Side-chain swaps in a minibinder against a YqcC-like protein

The target, a YqcC-like domain-containing protein from Gammaproteobacteria: MRDSAALAAALQELEGELRQWGLWSLEPPSAAQLASEAPFCADTLAFEQWLQWVFIPQVNQLLATGASLPGPCALRPMGEQAFVHLGRRQTGLLAVLARIDRHASTLVD

The starting minibinder, 79 residues long: SLSPEERIRLLARLGLFTPEEYLIFFRPAFERLLRRAEEKNPERAEEIRREYEGVGRDPEEEAAALYRLVRELAAIAQQ

The two are predicted to dock like this:
């Protein structure tokens, strides 16, 4: 309960950070883009698109049903690669990703 | 509840793997996209292949490099 609430709050913080830096979009990716078999949909989506349209909704759904996470969460290392172009603006994004990784680790089955 | 196959697919979709596990999925994606990128821009594809070959043996470093390189190869393949 407390751990799932903390994760949900961190996901809301992630949305806030994405919005702050203009990385939150209103136009969803195509079904073909979302069907990627590569991790993070790396061949079809930017990392921030994957966070917004795949990761956040799926984890919120798992939390809403009381499900555990099916595996460990290591978003910060991927964000370090994906957000290098933002320079120091990435600091808040990476901090939120680290908090998500930390809270998610307590919910892995 | 999820079947074992559904759990594996969800893990891949959610990026919920260790670096070692990411490599199981990233390496095939890299090879597929490298082949397609070679058809479009063989010189750049060769440079990317050499860059990957120069990546160290640490799984986290390799997974991070593959993420970046897969994205570039995909952009080339879509030209």
């Amino acid at each position: 309960m407390r751990d799932s609430a903390a994760l949900a709050a961190a996901l809301q913080e992630l949305e806030g950070e994405l919005r702050q830096w203009g990385l939150w979009s209103l136009e969803p990716p195509s079904a073909a883009q979302l069907a990627s078999e590569a991790p993070f949909c790396a061949d079809t989506l930017a990392f921030e698109q994957w966070l917004q349209w795949v990761f956040i909704p799926q984890v919120n759904q798992l939390l809403a049903t009381g499900a555990s996470l099916p595996g460990p969460c290591a978003l910060r290392p991927m964000g370090e690669q994906a957000f290098v172009h933002l320079g120091r603006r990435q600091t808040g994004l990476l901090a939120v990703l680290a908090r998500i990784d930390r809270h998610a680790s307590t919910l892995v089955d | 509840s999820l079947s074992p196959e559904e759990r594996i697919r969800l893990l891949a979709r959610l990026g919920l793997f260790t670096p070692e596990e990411y490599l199981i999925f990233f390496r095939p994606a890299f090879e597929r996209l490298l082949r397609r990128a070679e058809e479009k821009n063989p010189e750049r594809a060769e440079e990317i292949r050499r860059e990957y070959e120069g990546v160290g043996r640490d799984p986290e470093e390799e997974a991070a490099a593959l993420y970046r390189l897969v994205r570039e190869l995909a952009a080339i393949a879509q030209q």

The site took in the target's loop from S36 to A46, a helical stretch including F47, W50, V54 and Q58, and the segment from P70 to A82, which ran from loop into helix. At the start, binder helix 1 lay against target L34, V54, Q58 and P70, and the loop after it followed target P70 to C73. Helix 2 met target P39 and F40, while helix 4 reached from target P77 and Q81 to A42 and D43.

All structures and binding effects described here were computed, and none was measured. Each design made one swap in the binder and was compared with the incumbent, the best design up to that point.

1. E60V, in helix 4, was predicted to improve binding greatly. Both side chains rested against target P77, but valine probably suited the nonpolar proline ring better than a charged glutamate did. Binder Y22 also gained contact with target A74, including a hydrogen bond to its backbone. This design became the incumbent.

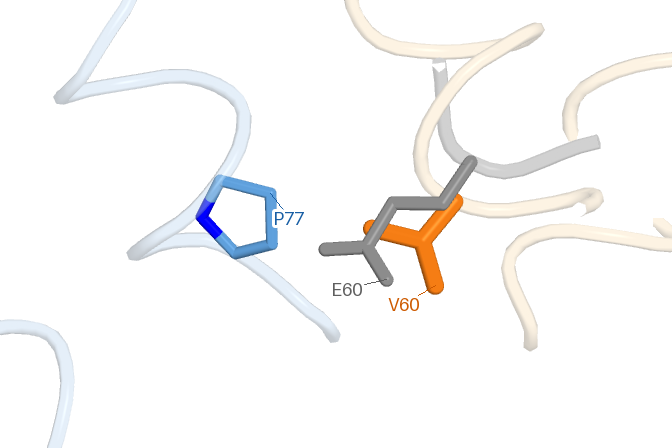
E60V beside target P77, with the old side chain in gray, the new one in orange and the target in blue. Each close-up shows one of several predicted models, with close polar atoms joined by dashes; the discussion ignores those that don't recur across predictions.

2. F25Y, in helix 2, made the design far less likely to bind, by the model. Tyrosine lay against target P39 just as phenylalanine had, so the contacts did not explain the drop. The added hydroxyl may have been hard to accommodate. F25 stayed.

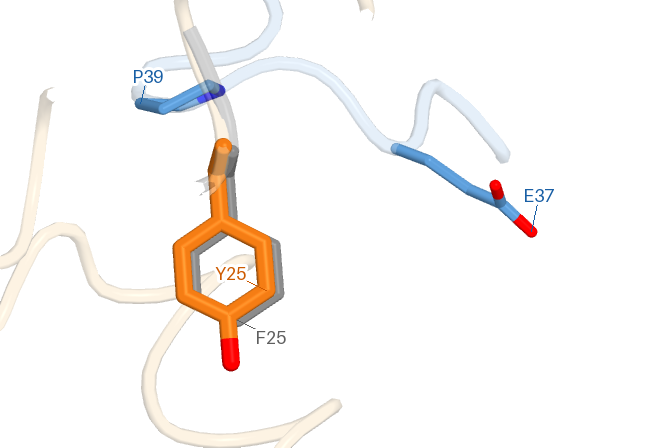
F25Y with target E37 and P39.

3. R71Y, in helix 4, was predicted to impair binding severely and was dropped. Arginine had touched target A42 and hydrogen-bonded to the backbone of A42 and L45, a job suited to its long reach and several donor groups. The tyrosine design could not be placed reliably, so its contacts remained unknown.

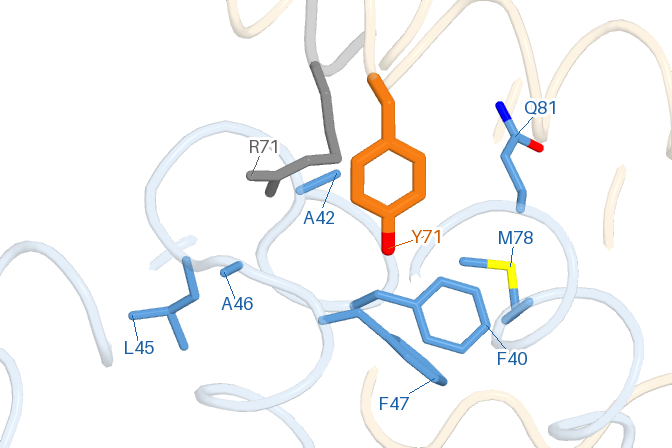
R71Y among target residues including A42, L45, A46 and F47.

4. With Y22D, in helix 2, the model rated binding much less likely. Tyrosine had nestled against target F40, A74 and M78 while hydrogen-bonding to the A74 backbone. Aspartate only grazed target P39 and F40, and was presumably too short and too polar for this hydrophobic patch. The incumbent stood.

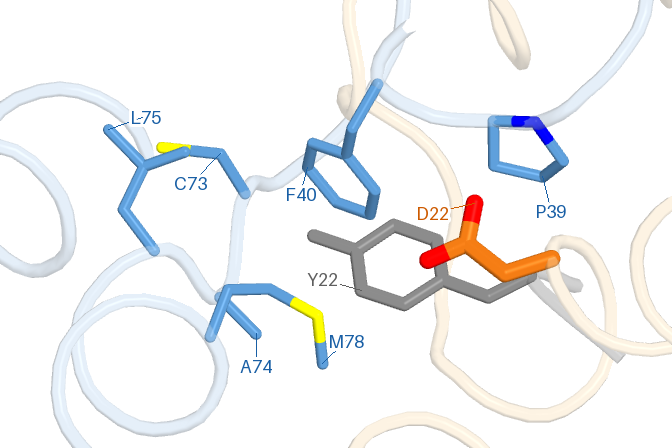
Y22D with target residues including F40, A74 and M78.

5. F26Q, also in helix 2, impaired predicted binding and was not kept. Phenylalanine had covered target P39 and F40. Glutamine held on to P39 and hydrogen-bonded to its backbone, but lost F40. Among other shifts, binder Y22 let go of target A74, and binder F17 lost its backbone hydrogen bond with target P72. The new polar bond apparently could not make up the difference.

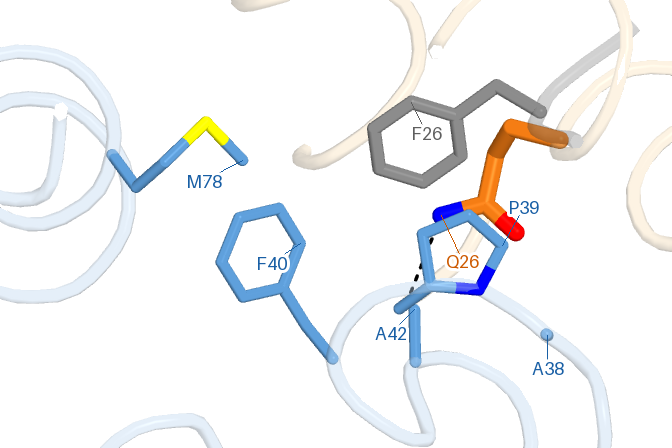
F26Q near target P39, F40 and M78.

6. F25G made the design more likely to bind, by the model. The phenyl ring had leaned on target P39, whereas glycine hardly reached it, so the contacts offered no clear reason for the gain. Taken with the tyrosine result, it suggested that a bulky ring here cost more than it contributed. G25 joined V60 in the incumbent.

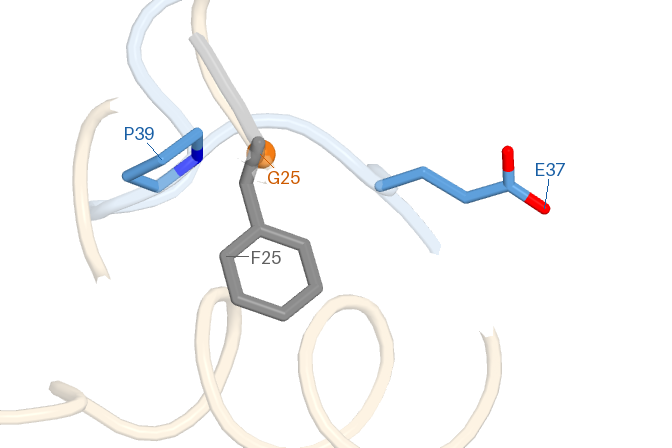
F25G alongside target E37 and P39.

7. Y22E was predicted to impair binding. Glutamate still reached target F40, but gave up A74, M78 and the hydrogen bond to the A74 backbone. As with aspartate, a carboxylate seemed a poor substitute for a ring that offered both a broad surface and a hydrogen-bond donor. Y22 remained.

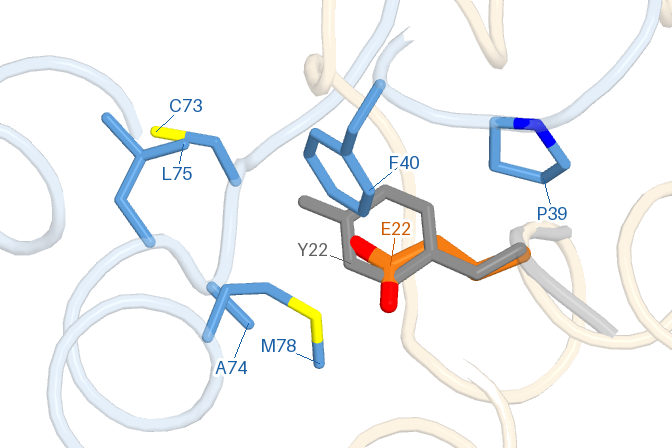
Y22E shown with target F40, A74, M78 and their neighbors.

8. F26L left the design far less likely to bind, by the model, and was discarded. Leucine kept target P39 but lost F40, suggesting that hydrophobicity alone could not replace the aromatic ring. Contacts moved elsewhere too: binder R32 gained a salt bridge to target D43, while binder V70 lost D43 and binder A29 lost target A38.

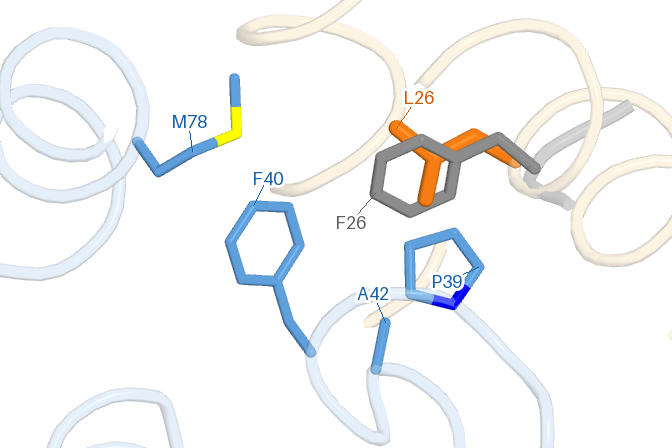
F26L with target P39, F40, A42 and M78.

9. L14P, at the end of helix 1, left predicted binding about the same. Leucine had only brushed target W50, V54 and Q58, and proline made no consistent contact. Binder R13 lost its backbone hydrogen bond to target W50, and binder V70 lost target D43. The leucine seemed to contribute little in this background, but with no gain the incumbent was retained.

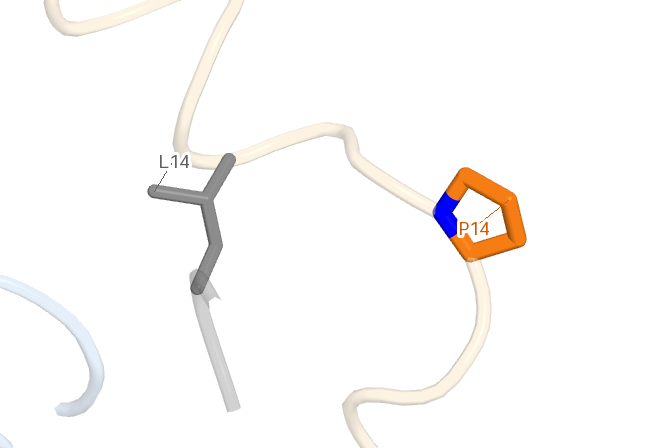
L14P with the old binder overlaid on the new pose and no target residue near enough to draw.

10. For F26P, the prediction was a large impairment of binding. Proline touched target P39 but not F40, and binder Y22 lost both its contact with F40 and its hydrogen bond to target A74. Besides removing the aromatic ring, proline may have distorted helix 2, since it lacks the backbone NH that helices use. F26 was kept.

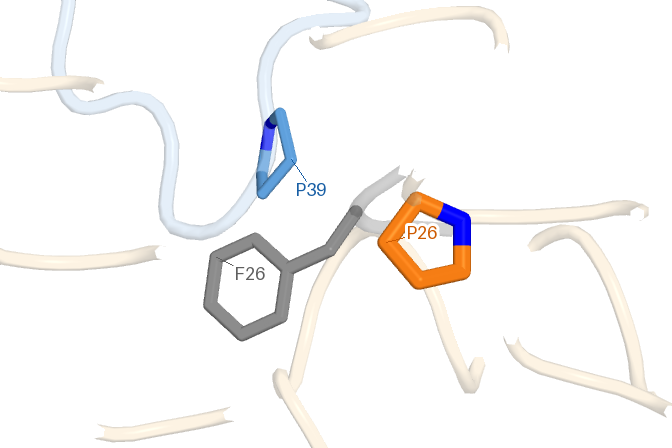
F26P beside target P39, with the old binder superimposed on the new pose.

11. R32E, further along helix 2, made binding much less likely in the model. Arginine had made only glancing contact with target E37, and glutamate found no regular partner. That small change hardly explained the result, but the charge reversal may have brought repulsion from target E37 and D43. The swap was dropped.

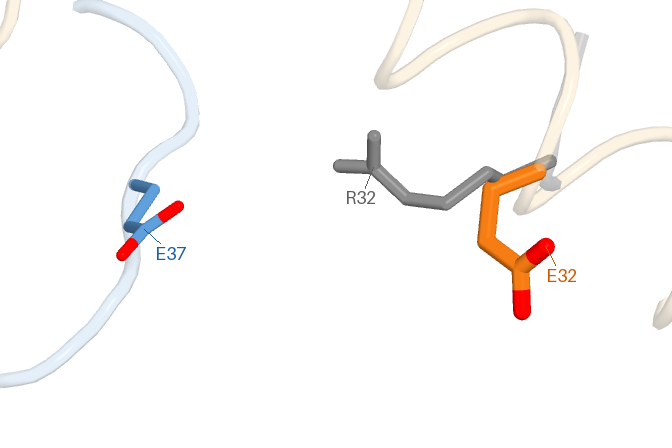
R32E and target E37.

12. A74K, in binder helix 4, was predicted to impair binding sharply. Alanine had sat against target D43. Although lysine can pair with aspartate, this design gave no dependable placement from which to read contacts. One possibility was that the spot had room only for a small side chain. The alanine stayed.

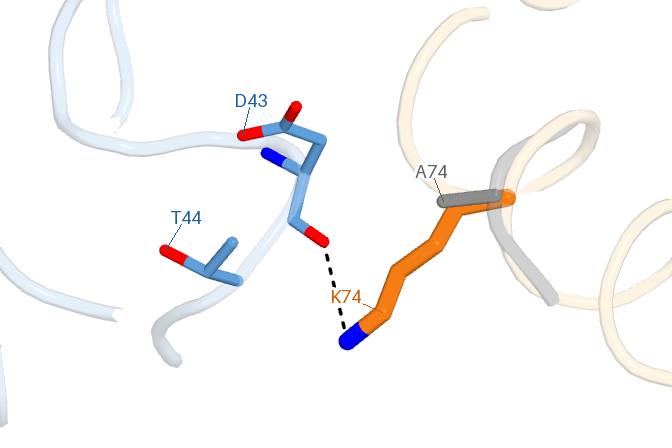
Binder swap A74K near target D43 and T44.

13. After R68L, in helix 4, the design was less likely to bind, by the model. Leucine settled against target Q81, which arginine had only skimmed, and binder F26 gained target M78. The added contact did not account for the decline, though losing a positive charge in a polar setting might have. R68 was retained.

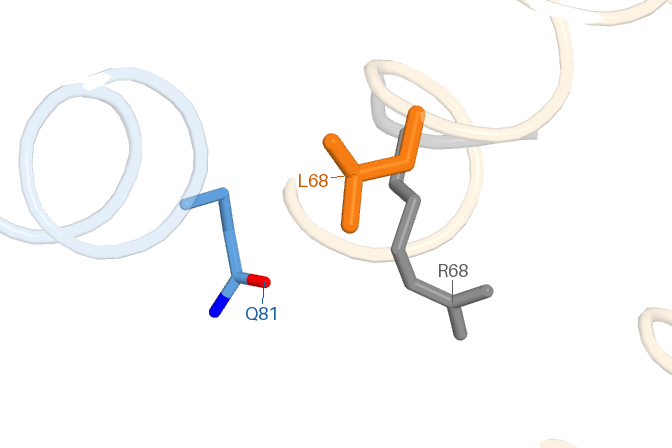
R68L next to target Q81.

14. A12M, in helix 1, was predicted to impair binding and was set aside. Alanine had lightly touched target P39 and F40, and methionine added only an equally faint contact with target E37. The longer side chain apparently found no pocket and may have crowded the loop.

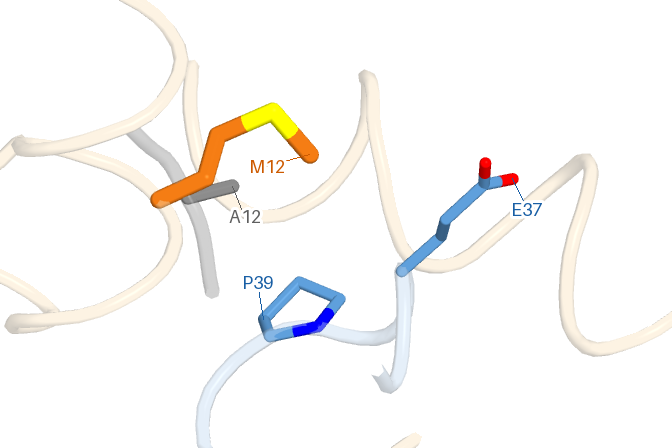
A12M with target E37 and P39.

15. L33K, in helix 2, lowered the modelled likelihood of binding. Leucine had scarcely met target D43, whereas lysine lay against it and formed a salt bridge. The contacts thus left the result unexplained, although an exposed salt bridge often fails to repay the cost of shedding water and fixing a flexible side chain. The incumbent held.

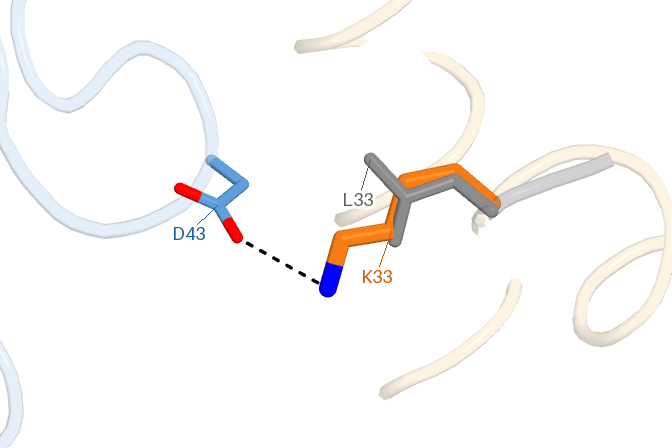
L33K beside target D43.

16. V60A was predicted to impair binding heavily. Valine had rested on target P77, while alanine made no lasting contact with the target. Together with the glutamate result, this implied that the position needed enough nonpolar bulk to reach the proline, beyond simply being uncharged. V60 stayed.

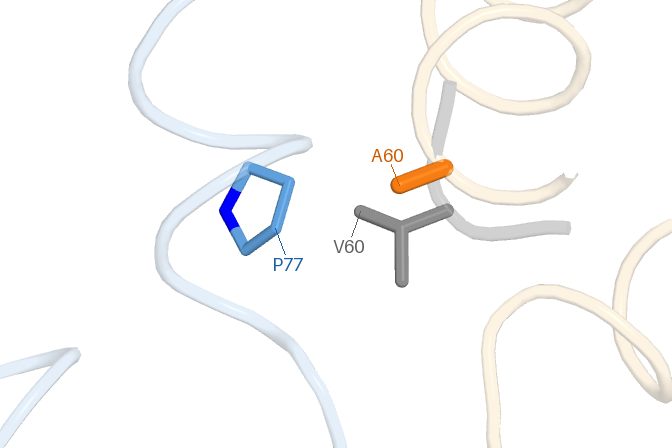
V60A and target P77.

17. F17A, in the loop after helix 1, made the design far more likely to bind, by the model. Phenylalanine had loosely skirted target P70, P72, C73 and A74. With alanine, the main chain hydrogen-bonded to the backbone of target P72. Binder A12 also gained a backbone-to-backbone bond with target F40, binder F26 reached target M78, and binder A64 reached target P77. Removing a poorly seated ring probably let the surfaces fit more closely. This became the incumbent, carrying V60 and G25 with it.

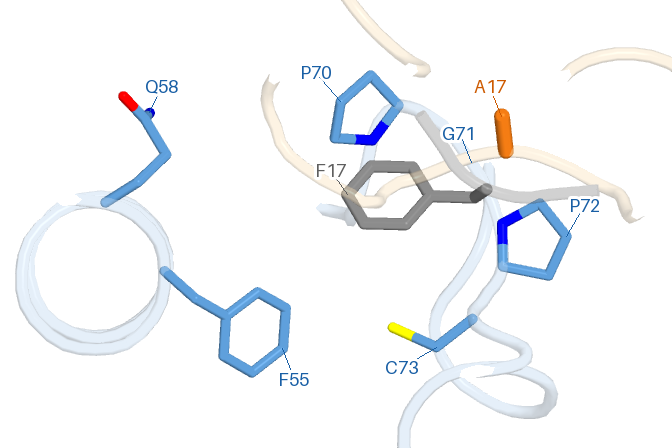
F17A with target F55, Q58 and P70 through C73.

18. R71F was predicted to impair binding and was not carried forward. Phenylalanine lay against target A46, but arginine's hydrogen bonds to the backbone of target A42 and L45 were gone, and binder F26 lost target M78. As with tyrosine, a ring seemed unable to replace arginine's polar hold on this loop.

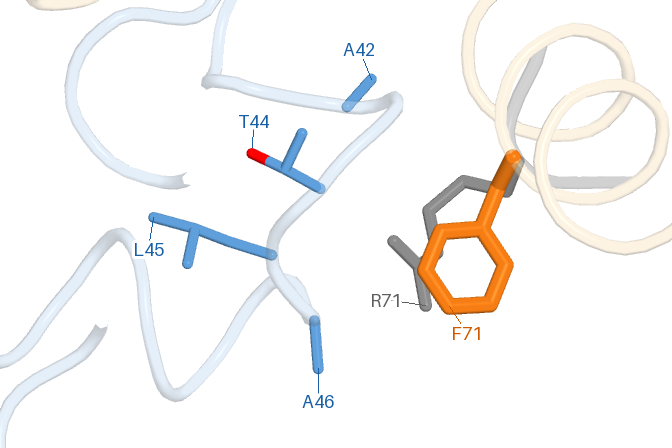
R71F with target A42, T44, L45 and A46.

19. V60I left the design about as likely to bind as the incumbent, by the model. Isoleucine met target P77 as valine had, though binder F26 lost touch with target M78. Either branched hydrophobic side chain appeared sufficient, and valine was kept.

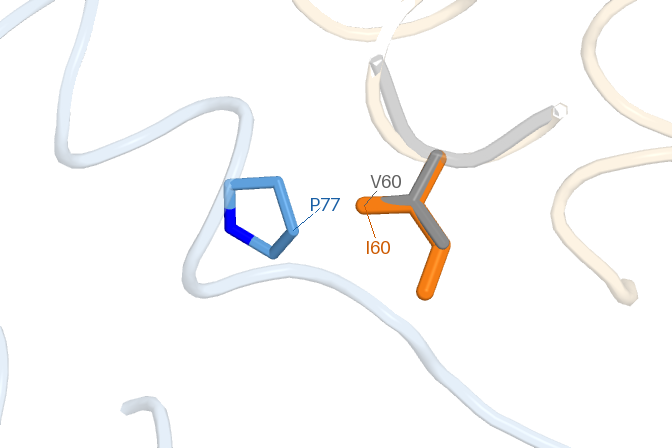
V60I next to target P77.

The best design overall was design 17, which combined E60V, F25G and F17A. By the model it was far more likely to bind than the start, and its interface was predicted with confidence.

Its sequence: SLSPEERIRLLARLGLATPEEYLIGFRPAFERLLRRAEEKNPERAEEIRREYEGVGRDPVEEAAALYRLVRELAAIAQQ

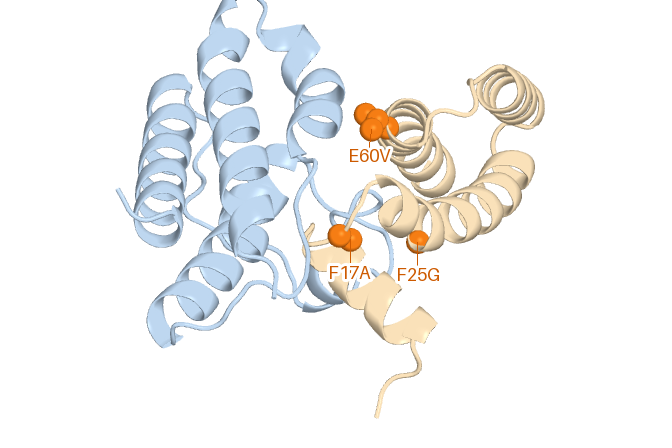
The whole final complex, with the target in pale blue, the binder in pale orange and the side chains that differ from the start as orange spheres.

For this target, the predictions favored an aromatic core around target F40 and M78. Binder Y22 supplied a ring and a hydrogen bond to the backbone of target A74, while binder F26 spanned target P39, F40 and M78. Acidic residues at binder position 22, and glutamine, leucine or proline at 26, all impaired predicted binding. Binder Y67 lay across the same patch and hydrogen-bonded to the backbone of target F47, but it was never swapped, so its importance was inferred from contacts alone.

Around that core, the predictions favored valine or isoleucine at binder position 60 against target P77, and arginine at 71 to bond with the backbone of target A42 and L45. They favored small residues where the binder faced the target's loops: alanine at binder positions 12, 17 and 74, and glycine at 25. At 12 and 17, the main chain itself made the hydrogen bonds.

The changes to avoid, by these predictions, were added bulk at those small positions, an aromatic ring at 71, alanine or glutamate at 60, and the swaps R32E and R68L at the edge of the interface. Lysine near target D43 was also disfavored at both binder positions 33 and 74, even though at 33 it formed a salt bridge.